# Substitutions in a minibinder against Elsinoe 5-hydroxyisourate hydrolase

The starting design is a 73-residue minibinder that sets its first helix and third strand against 5-hydroxyisourate hydrolase from Elsinoe. All structures and binding outcomes here are computational predictions, and none comes from an assay.

Target sequence, possibly a single domain: MTSENRPFITCHVLDQTRGKPASSVPVTLQLVEPANTFDATFTAQTDDNGRVSAWTQSITPQDVVYRIQKDGAVPGTEKLKWRIVFETEKYWKGTQTESFYPEVEIKFYTDLAQTHFHVPLLLGPWGFTTYRGS

Starting design: GNDDGVSVSVTFRVTRRSNGNYVLSIHIEFVDEDDPPSSQSIDISMENDDPDVLRRIARYIAEDLGATEVRQV

Here is the predicted structure of the unmutated complex.
């Protein structure tokens, strides 16, 4: 697959019990390191296909990266640490399903050499799987 | 040339356990065709009492990854 003009950070939630996308899951994305930036926090809900491809804030995660590079706060070869939180309890309650997890939090790195990072979540009420997507 | 040269293949199997449930085994391979070529892989498994649910999951994963090859074994 050749690269496309894709959003910097995307995610996808699949409901393992139903074999279907998990829609309307609230998602929060936050830059964790470097911590001394302007507290970049992004929110969205998964769409009908279980995806977040755009965040609701007026600035984007990419804008935050550009700001960091411009200010020289992080050398160009450094990794940036992010946290993404899927508020899965609300989803399971909407289906009258009990879940062991109140939410799912994944920390991951991005670097300054790549333009797209995808975080998939295979979600069950008693287990979950994530991996580096494309 | 192709800028990324990365392709994704998905191979999966659905097998019945003795307890009557089914297990999905998915092998995902990311192949970088650059010189020198390289690859990385992920193996995922999950269980469900409905094998059609498991087949749907395999297809969703393959679509989400943009897999160019999808094979059920």
């Amino acid at each position: 697959m050749t690269s496309e003009n894709r959003p910097f950070i995307t995610c996808h939630v699949l409901d393992q019990t139903r074999g279907k996308p998990a829609s309307s899951v609230p998602v929060t994305l936050q830059l964790v390191e470097p911590a001394n930036t302007f507290d970049a926090t992004f929110t969205a809900q998964t769409d009908d296909n279980g995806r977040v491809s755009a965040w609701t804030q007026s600035i984007t995660p990419q804008d935050v990266v550009y700001r960091i590079q411009k200010d020289g706060a992080v050398p160009g070869t450094e990794k940036l640490k992010w946290r993404i939180v899927f508020e899965t309890e609300k989803y399971w309650k909407g289906t009258q399903t009990e879940s062991f997890y109140p939410e799912v939090e994944i920390k991951f790195y991005t670097d300054l050499a790549q333009t797209h990072f995808h975080v998939p979540l295979l979600l069950g009420p008693w287990g979950f799987t994530t991996y580096r997507g494309s | 040339g192709n800028d990324d040269g990365v392709s994704v293949s998905v191979t999966f199997r659905v097998t019945r356990r003795s307890n009557g449930n089914y297990v999905l085994s998915i092998h995902i391979e990311f192949v970088d065709e650059d010189d020198p070529p390289s690859s990385q892989s992920i193996d995922i498994s999950m269980e469900n009492d409905d094998p059609d649910v498991l087949r749907r999951i395999a297809r969703y994963i393959a679509e989400d990854l943009g897999a160019t090859e999808v094979r059920q074994v």

Along the binder's helix, V53, R56, I57 and Y60 cover the target's stretch from L14 to P21. Binder D64 hydrogen-bonds to target H12 and H118 and forms a salt bridge with target R51. Binder I61 meets target L122, and binder L65 meets target Y131 and G133. From the binder's strand, I42 and I44 rest against target Y131, and M46 against target Q16.

Substitutions are always in the binder. Each trial is compared with the parent sequence, the best design up to that point.

## Trial 1: V8->A/R56->L/D64->H/L65->K

Predicted binding is reduced by V8->A/R56->L/D64->H/L65->K, and the variant has no reliable placement on the target. Leucine cannot reproduce the hydrogen bonds from binder R56 to the backbone of target R18 and G19, and histidine removes the charge that pairs with target R51. Either loss could matter, as could the new lysine beside target Y131.

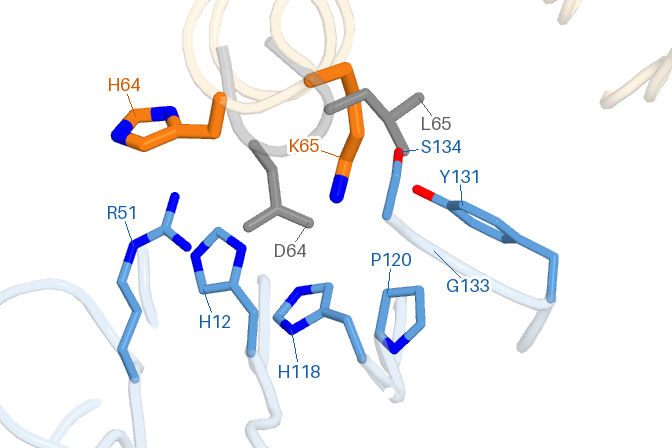
L65->K and D64->H overlaid on the parent pose near target H12, R51, H118 and Y131, with old side chains gray, new ones orange and target residues blue. Only one of the repeated predictions is pictured each time, with dashes for its possible hydrogen bonds; the text follows the consensus of the predictions, so the two can differ.

## Trial 2: D64->H

On its own, D64->H has a negative predicted effect, again leaving the pose uncertain. The aspartate sits among target H12, H118 and R51, where its carboxylate can accept hydrogen bonds and balance a positive charge. A larger, mostly neutral ring probably cannot do both.

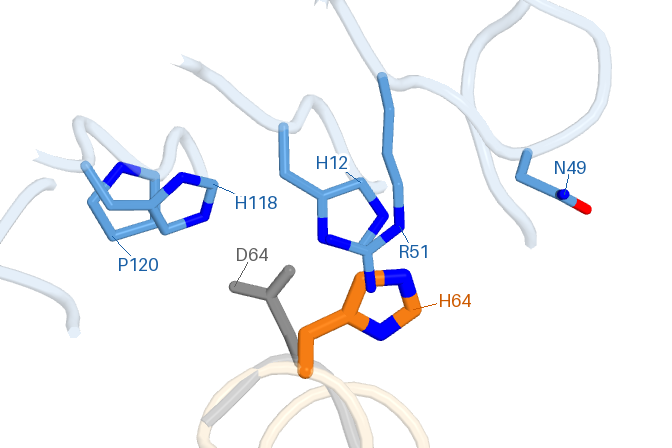
D64->H overlaid on the parent pose, with target H12, R51 and H118.

## Trial 3: S7->I/M46->H/D64->L

The set S7->I/M46->H/D64->L is predicted to diminish binding, and no dependable complex emerges. Binder S7 has no consistent target contact, while M46 lies against target Q16. Leucine at 64 offers the target's histidines and arginine no polar partner, a plausible cause that this trial does not isolate.

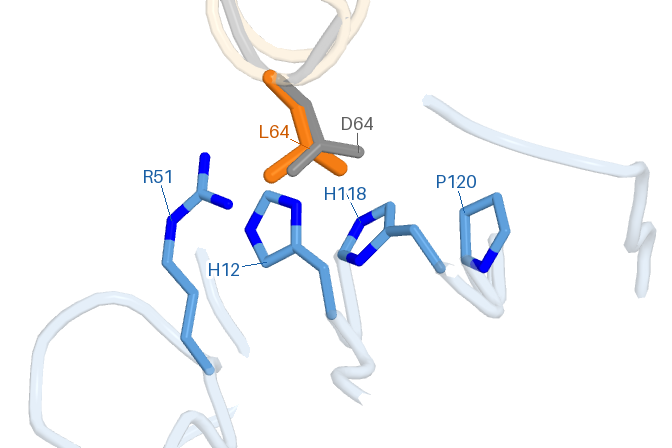
D64->L superimposed on the parent pose beside target H12, R51 and H118.

## Trial 4: N48->I

With N48->I, predicted binding is reduced and the binder's position becomes uncertain. The asparagine, on the third strand, only grazes target Q16 and T17, so the contacts explain little. A branched, nonpolar side chain may suit this polar loop poorly.

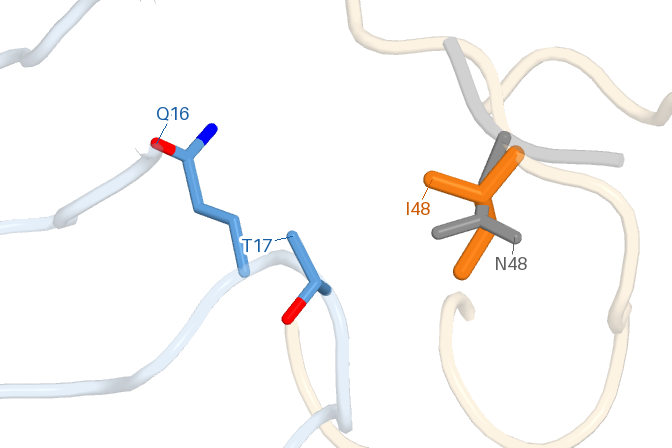
N48->I next to target Q16 and T17.

## Trial 5: D4->N/I61->A/D64->R

The predicted effect of D4->N/I61->A/D64->R is negative, with no trustworthy pose. Binder D4 lies in a loop without lasting target contact. Alanine shortens the side chain that reaches target L122, and arginine puts a positive charge near target R51. Lost packing and repulsion may both contribute.

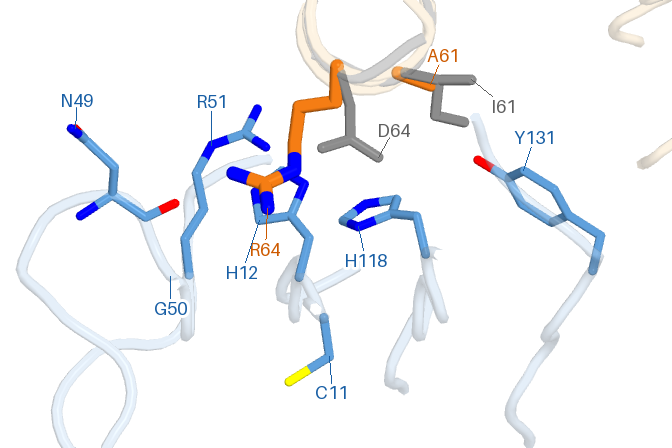
D64->R and I61->A overlaid on the parent pose, with target H12, R51, H118 and Y131.

## Trial 6: I57->S

Predicted binding is improved by I57->S. The isoleucine presses against target L14, Q16 and G19, whereas the serine only brushes them. Binder I61 now reaches target L14, and binder D3 gains a salt bridge to target R6, although binder R56 loses its hydrogen bond to the backbone of target G19. The smaller residue may let the helix settle more comfortably. This variant becomes the parent sequence.

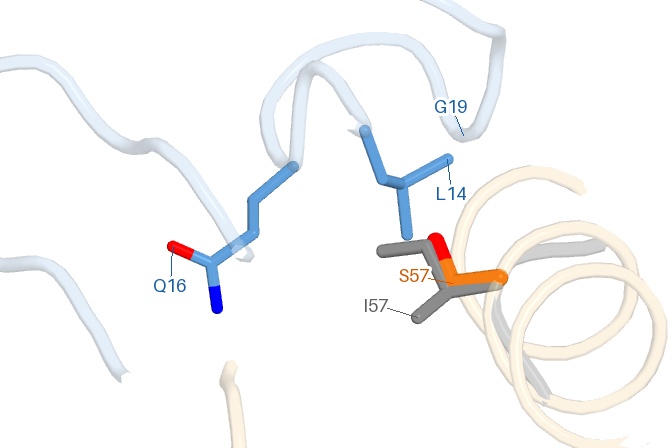
I57->S facing target L14, Q16 and G19.

## Trial 7: D3->E/S7->I/N19->S/Y60->H

Together, D3->E/S7->I/N19->S/Y60->H are predicted to diminish binding and leave the complex poorly defined. In the parent, binder S7 and N19 make no regular target contact, D3 pairs with target R6, and Y60 lies against target L14 and P21. The smaller, more polar histidine may cover that nonpolar patch less well, though its share is unknown.

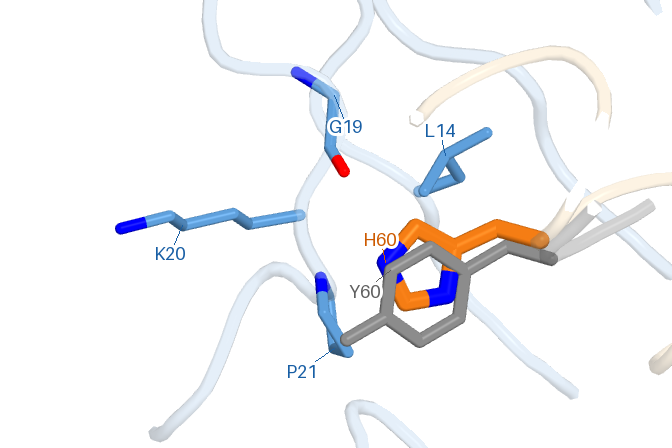
Y60->H beside target L14, G19, K20 and P21.

## Trial 8: N2->S/I44->M/N48->L/R56->T

Predicted binding is reduced with N2->S/I44->M/N48->L/R56->T, and no pose is well supported. Three interface residues change at once. Binder I44 contacts target L122, T129 and Y131, while binder N48 and R56 hydrogen-bond to the backbone of target T17 and R18, respectively. Leucine has no polar group and threonine has little reach, so both bonds are plausibly lost.

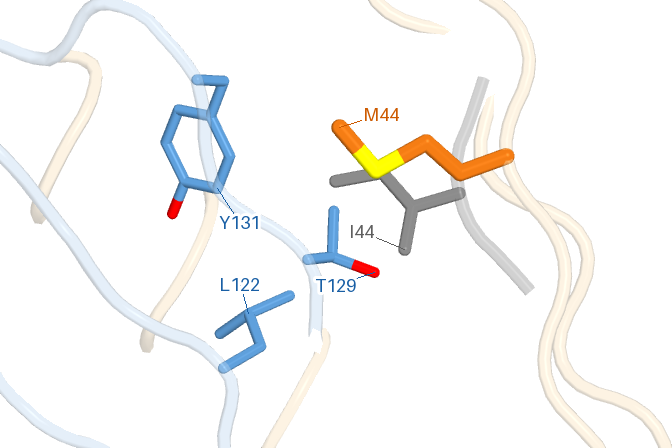
I44->M with target L122, T129 and Y131.

## Trial 9: Y60->I

The single substitution Y60->I has a negative predicted effect, and the binder cannot be placed with confidence. Isoleucine is nonpolar but lacks the broad, flat ring that spans target L14 and P21. Hydrophobicity alone therefore seems insufficient at this helix position.

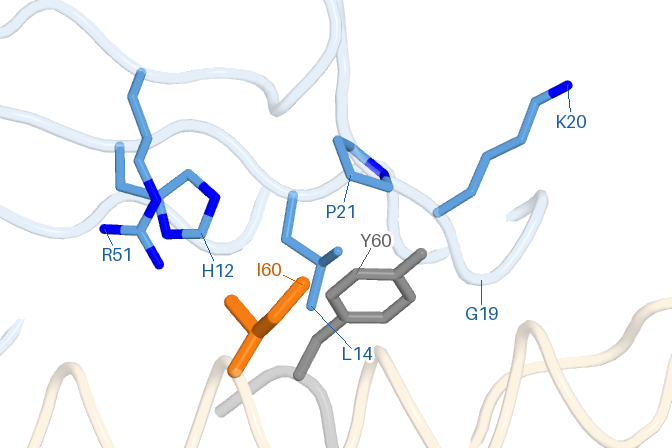
Y60->I near target L14, G19, K20 and P21.

## Trial 10: E29->D/N48->H/S57->I/R59->D

For E29->D/N48->H/S57->I/R59->D, predicted binding is reduced and the pose is unresolved. Binder E29 and R59 have no persistent target contacts. The set restores the bulk beside target L14, Q16 and G19 that trial 6 removed, and replaces the asparagine bonded to the backbone of target T17. Either change could account for the result.

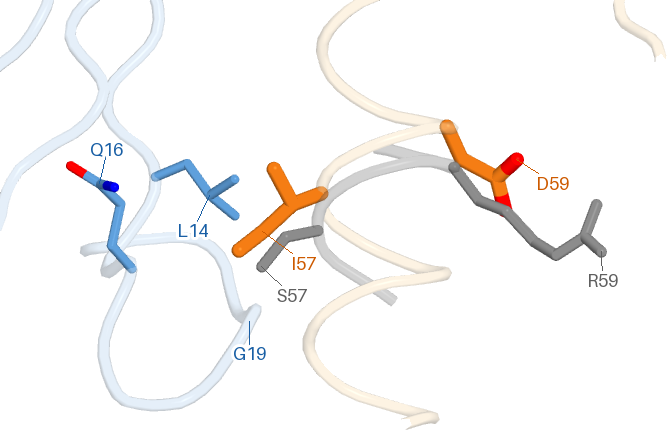
S57->I and R59->D, shown with target L14, Q16 and G19.

## Trial 11: N48->V

N48->V is predicted to diminish binding, with no convincing arrangement of the two chains. Valine's side chain cannot make the parent's hydrogen bond to the backbone of target T17. Alongside trial 4, this suggests that the position suits a small amide better than a branched hydrocarbon.

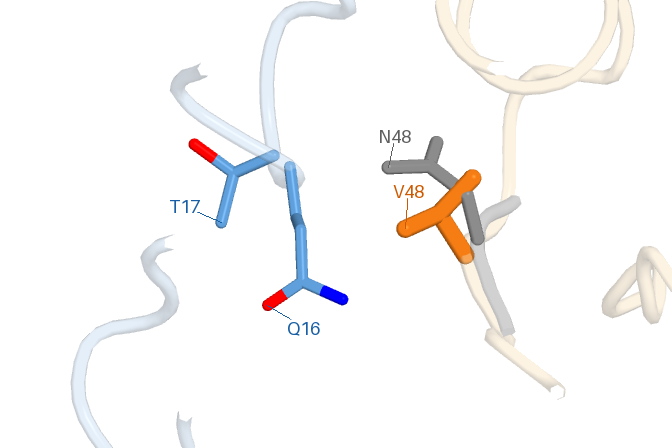
N48->V beside target Q16 and T17.

## Trial 12: D3->E/D34->L/I42->V

The combination D3->E/D34->L/I42->V is predicted to boost binding. The salt bridge from binder position 3 to target R6 fades to a glancing contact, and loop position 34 still has no regular target partner. Binder V42 keeps the contact with target Y131, which binder I28 now joins, and binder L65 gains contact with target G133. Trimming residue 42 may make room around the tyrosine, but no variant tests this alone. All three substitutions enter the parent sequence.

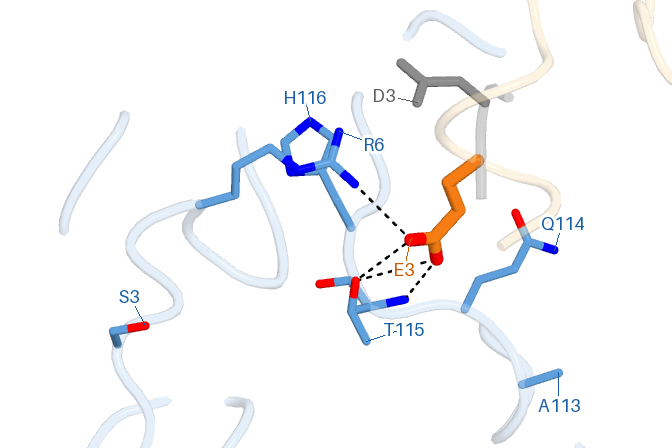
D3->E with target S3, R6 and residues A113 to H116.

## Trial 13: Q40->Y/R59->Y/L65->N/Q72->E

Predicted binding is greatly improved by Q40->Y/R59->Y/L65->N/Q72->E. Binder Q40 has no stable target contact, but Y40 lies along target R132 and hydrogen-bonds to the backbone of target R132 and G133. Binder L65 rests against target Y131 and G133 and bonds to target S134 through its own backbone. In its place, N65 hydrogen-bonds to target Y131 and the backbone of target S134.

Binder F30 also gains contact with target G133 and S134, and binder Y60 with target K20, while positions 59 and 72 remain without steady partners. The gain probably reflects a better hold on the target's C-terminal tail, whose exposed backbone invites hydrogen bonds, though no single substitution can be credited. All four carry into the parent sequence.

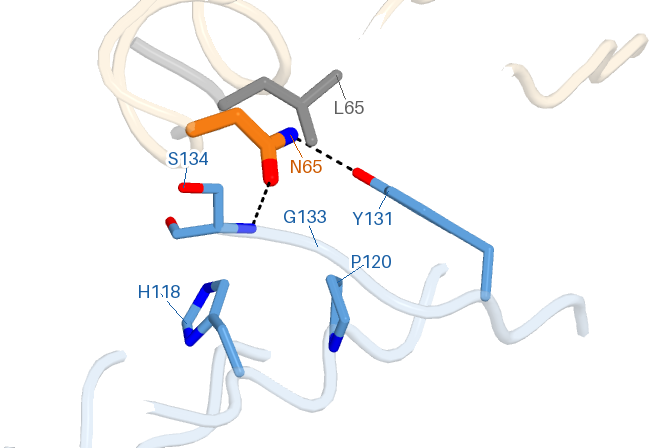
L65->N among target H118, P120, Y131, G133 and S134.

## Trial 14: S38->L

Predicted binding is essentially unchanged by S38->L. Unlike the serine, the leucine lightly contacts target Q114 and R132, but binder Y40 loses its hydrogen bond to the backbone of target R132. The two effects may offset each other, and the parent sequence is retained.

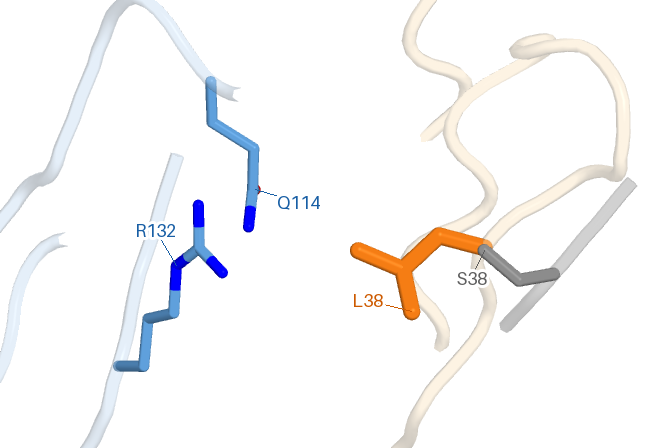
S38->L near target Q114 and R132.

## Trial 15: Y60->F

The predicted effect of Y60->F is about neutral. Phenylalanine contacts target L14, G19, K20 and P21 just as tyrosine does. Set against the isoleucine of trial 9, this suggests that the ring matters and the hydroxyl is dispensable. The parent sequence keeps Y60.

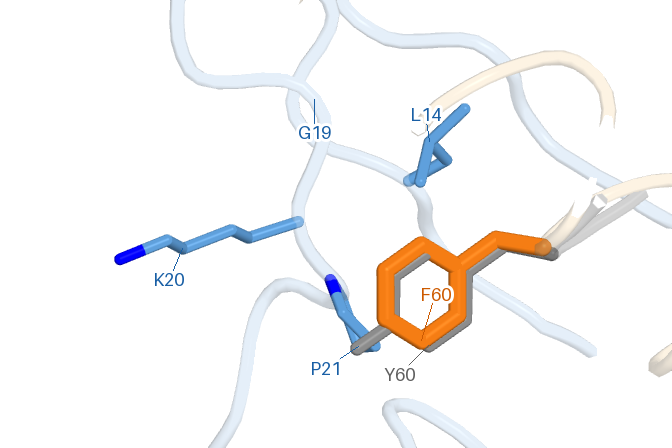
Y60->F against target L14, G19, K20 and P21.

## Trial 16: F30->M/V42->D/Y60->T

With F30->M/V42->D/Y60->T, predicted binding is sharply reduced and no credible pose remains. The set removes one ring from target G133 and S134 and another from the patch around target L14 and P21. It also puts a charge where binder V42 meets target Y131. Disrupting both sides of the interface may explain the size of the loss.

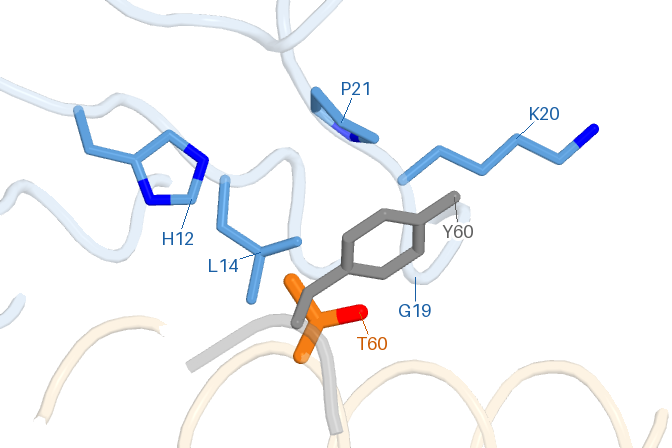
Y60->T with target H12, L14, G19, K20 and P21.

## Trial 17: I28->F/F30->N/V42->L/D64->E

The predicted effect of I28->F/F30->N/V42->L/D64->E is negative. Binder F28 only skims target Y131, R132 and S134, whereas I28 sits firmly against the tyrosine. Binder N30 trades the ring's packing for a hydrogen bond to target S134, and L42 still meets target Y131.

Binder E64 keeps the salt bridge to target R51 and adds a backbone hydrogen bond to it, but loses target H118. Binder Y60 gains target H12 and a bond to the backbone of target N49 while leaving target K20. The longer acid may shift the helix, although looser packing at the target's tail could equally be responsible.

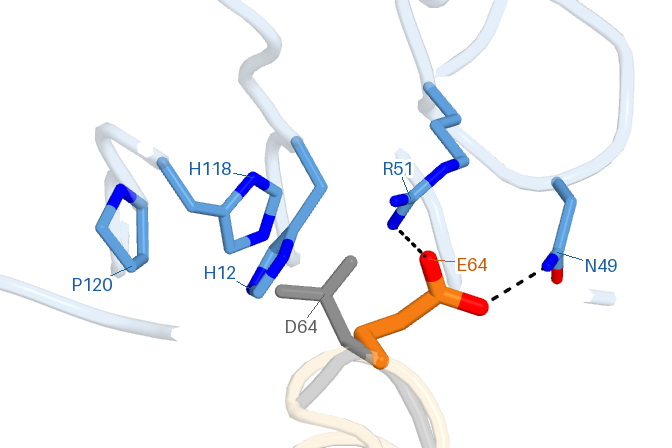
D64->E among target H12, N49, R51 and H118.

## The final design and what the target favors

The best design is that of trial 13, carrying D3->E/D34->L/Q40->Y/I42->V/I57->S/R59->Y/L65->N/Q72->E. Its interface is confidently modelled, and its predicted binding is greatly improved over the start.

Final design: GNEDGVSVSVTFRVTRRSNGNYVLSIHIEFVDELDPPSSYSVDISMENDDPDVLRRSAYYIAEDNGATEVREV

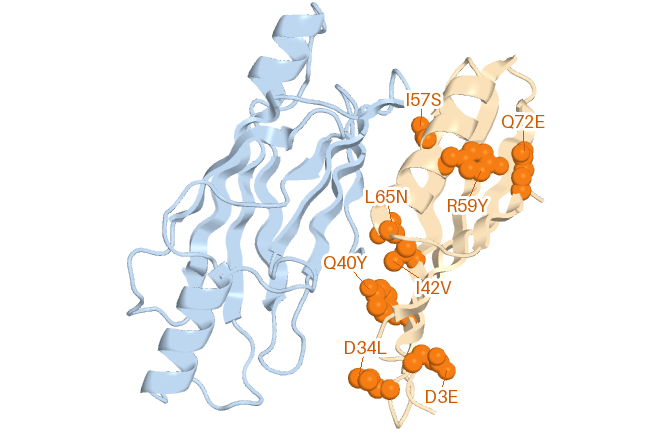
The whole final complex, with the target pale blue, the binder pale orange and side chains that differ from the start as orange spheres.

On the binder's helix, the predictions favor aspartate at 64, facing target H12, R51 and H118, and tyrosine or phenylalanine at 60, over target L14 and P21. They prefer serine to isoleucine at 57, with I61 covering target L14 and L122. Along the target's loop, binder N48 bonds to the backbone of Q16 in the final model, and binder R56 to that of R18, with binder M46 and V53 packing alongside.

At the target's tail, the favored arrangement surrounds Y131 with the binder's aliphatic I28, V42 and I44, and lays binder F30 against G133 and S134. Binder Y40 and N65 add hydrogen bonds there. These preferences are less certain because the positions changed only in groups.

The predictions argue most directly against histidine at 64, isoleucine at 60 or 57, and isoleucine or valine at 48. Combined substitutions also caution against other replacements for D64, small or polar alternatives to the ring at 60, and a charge at 42.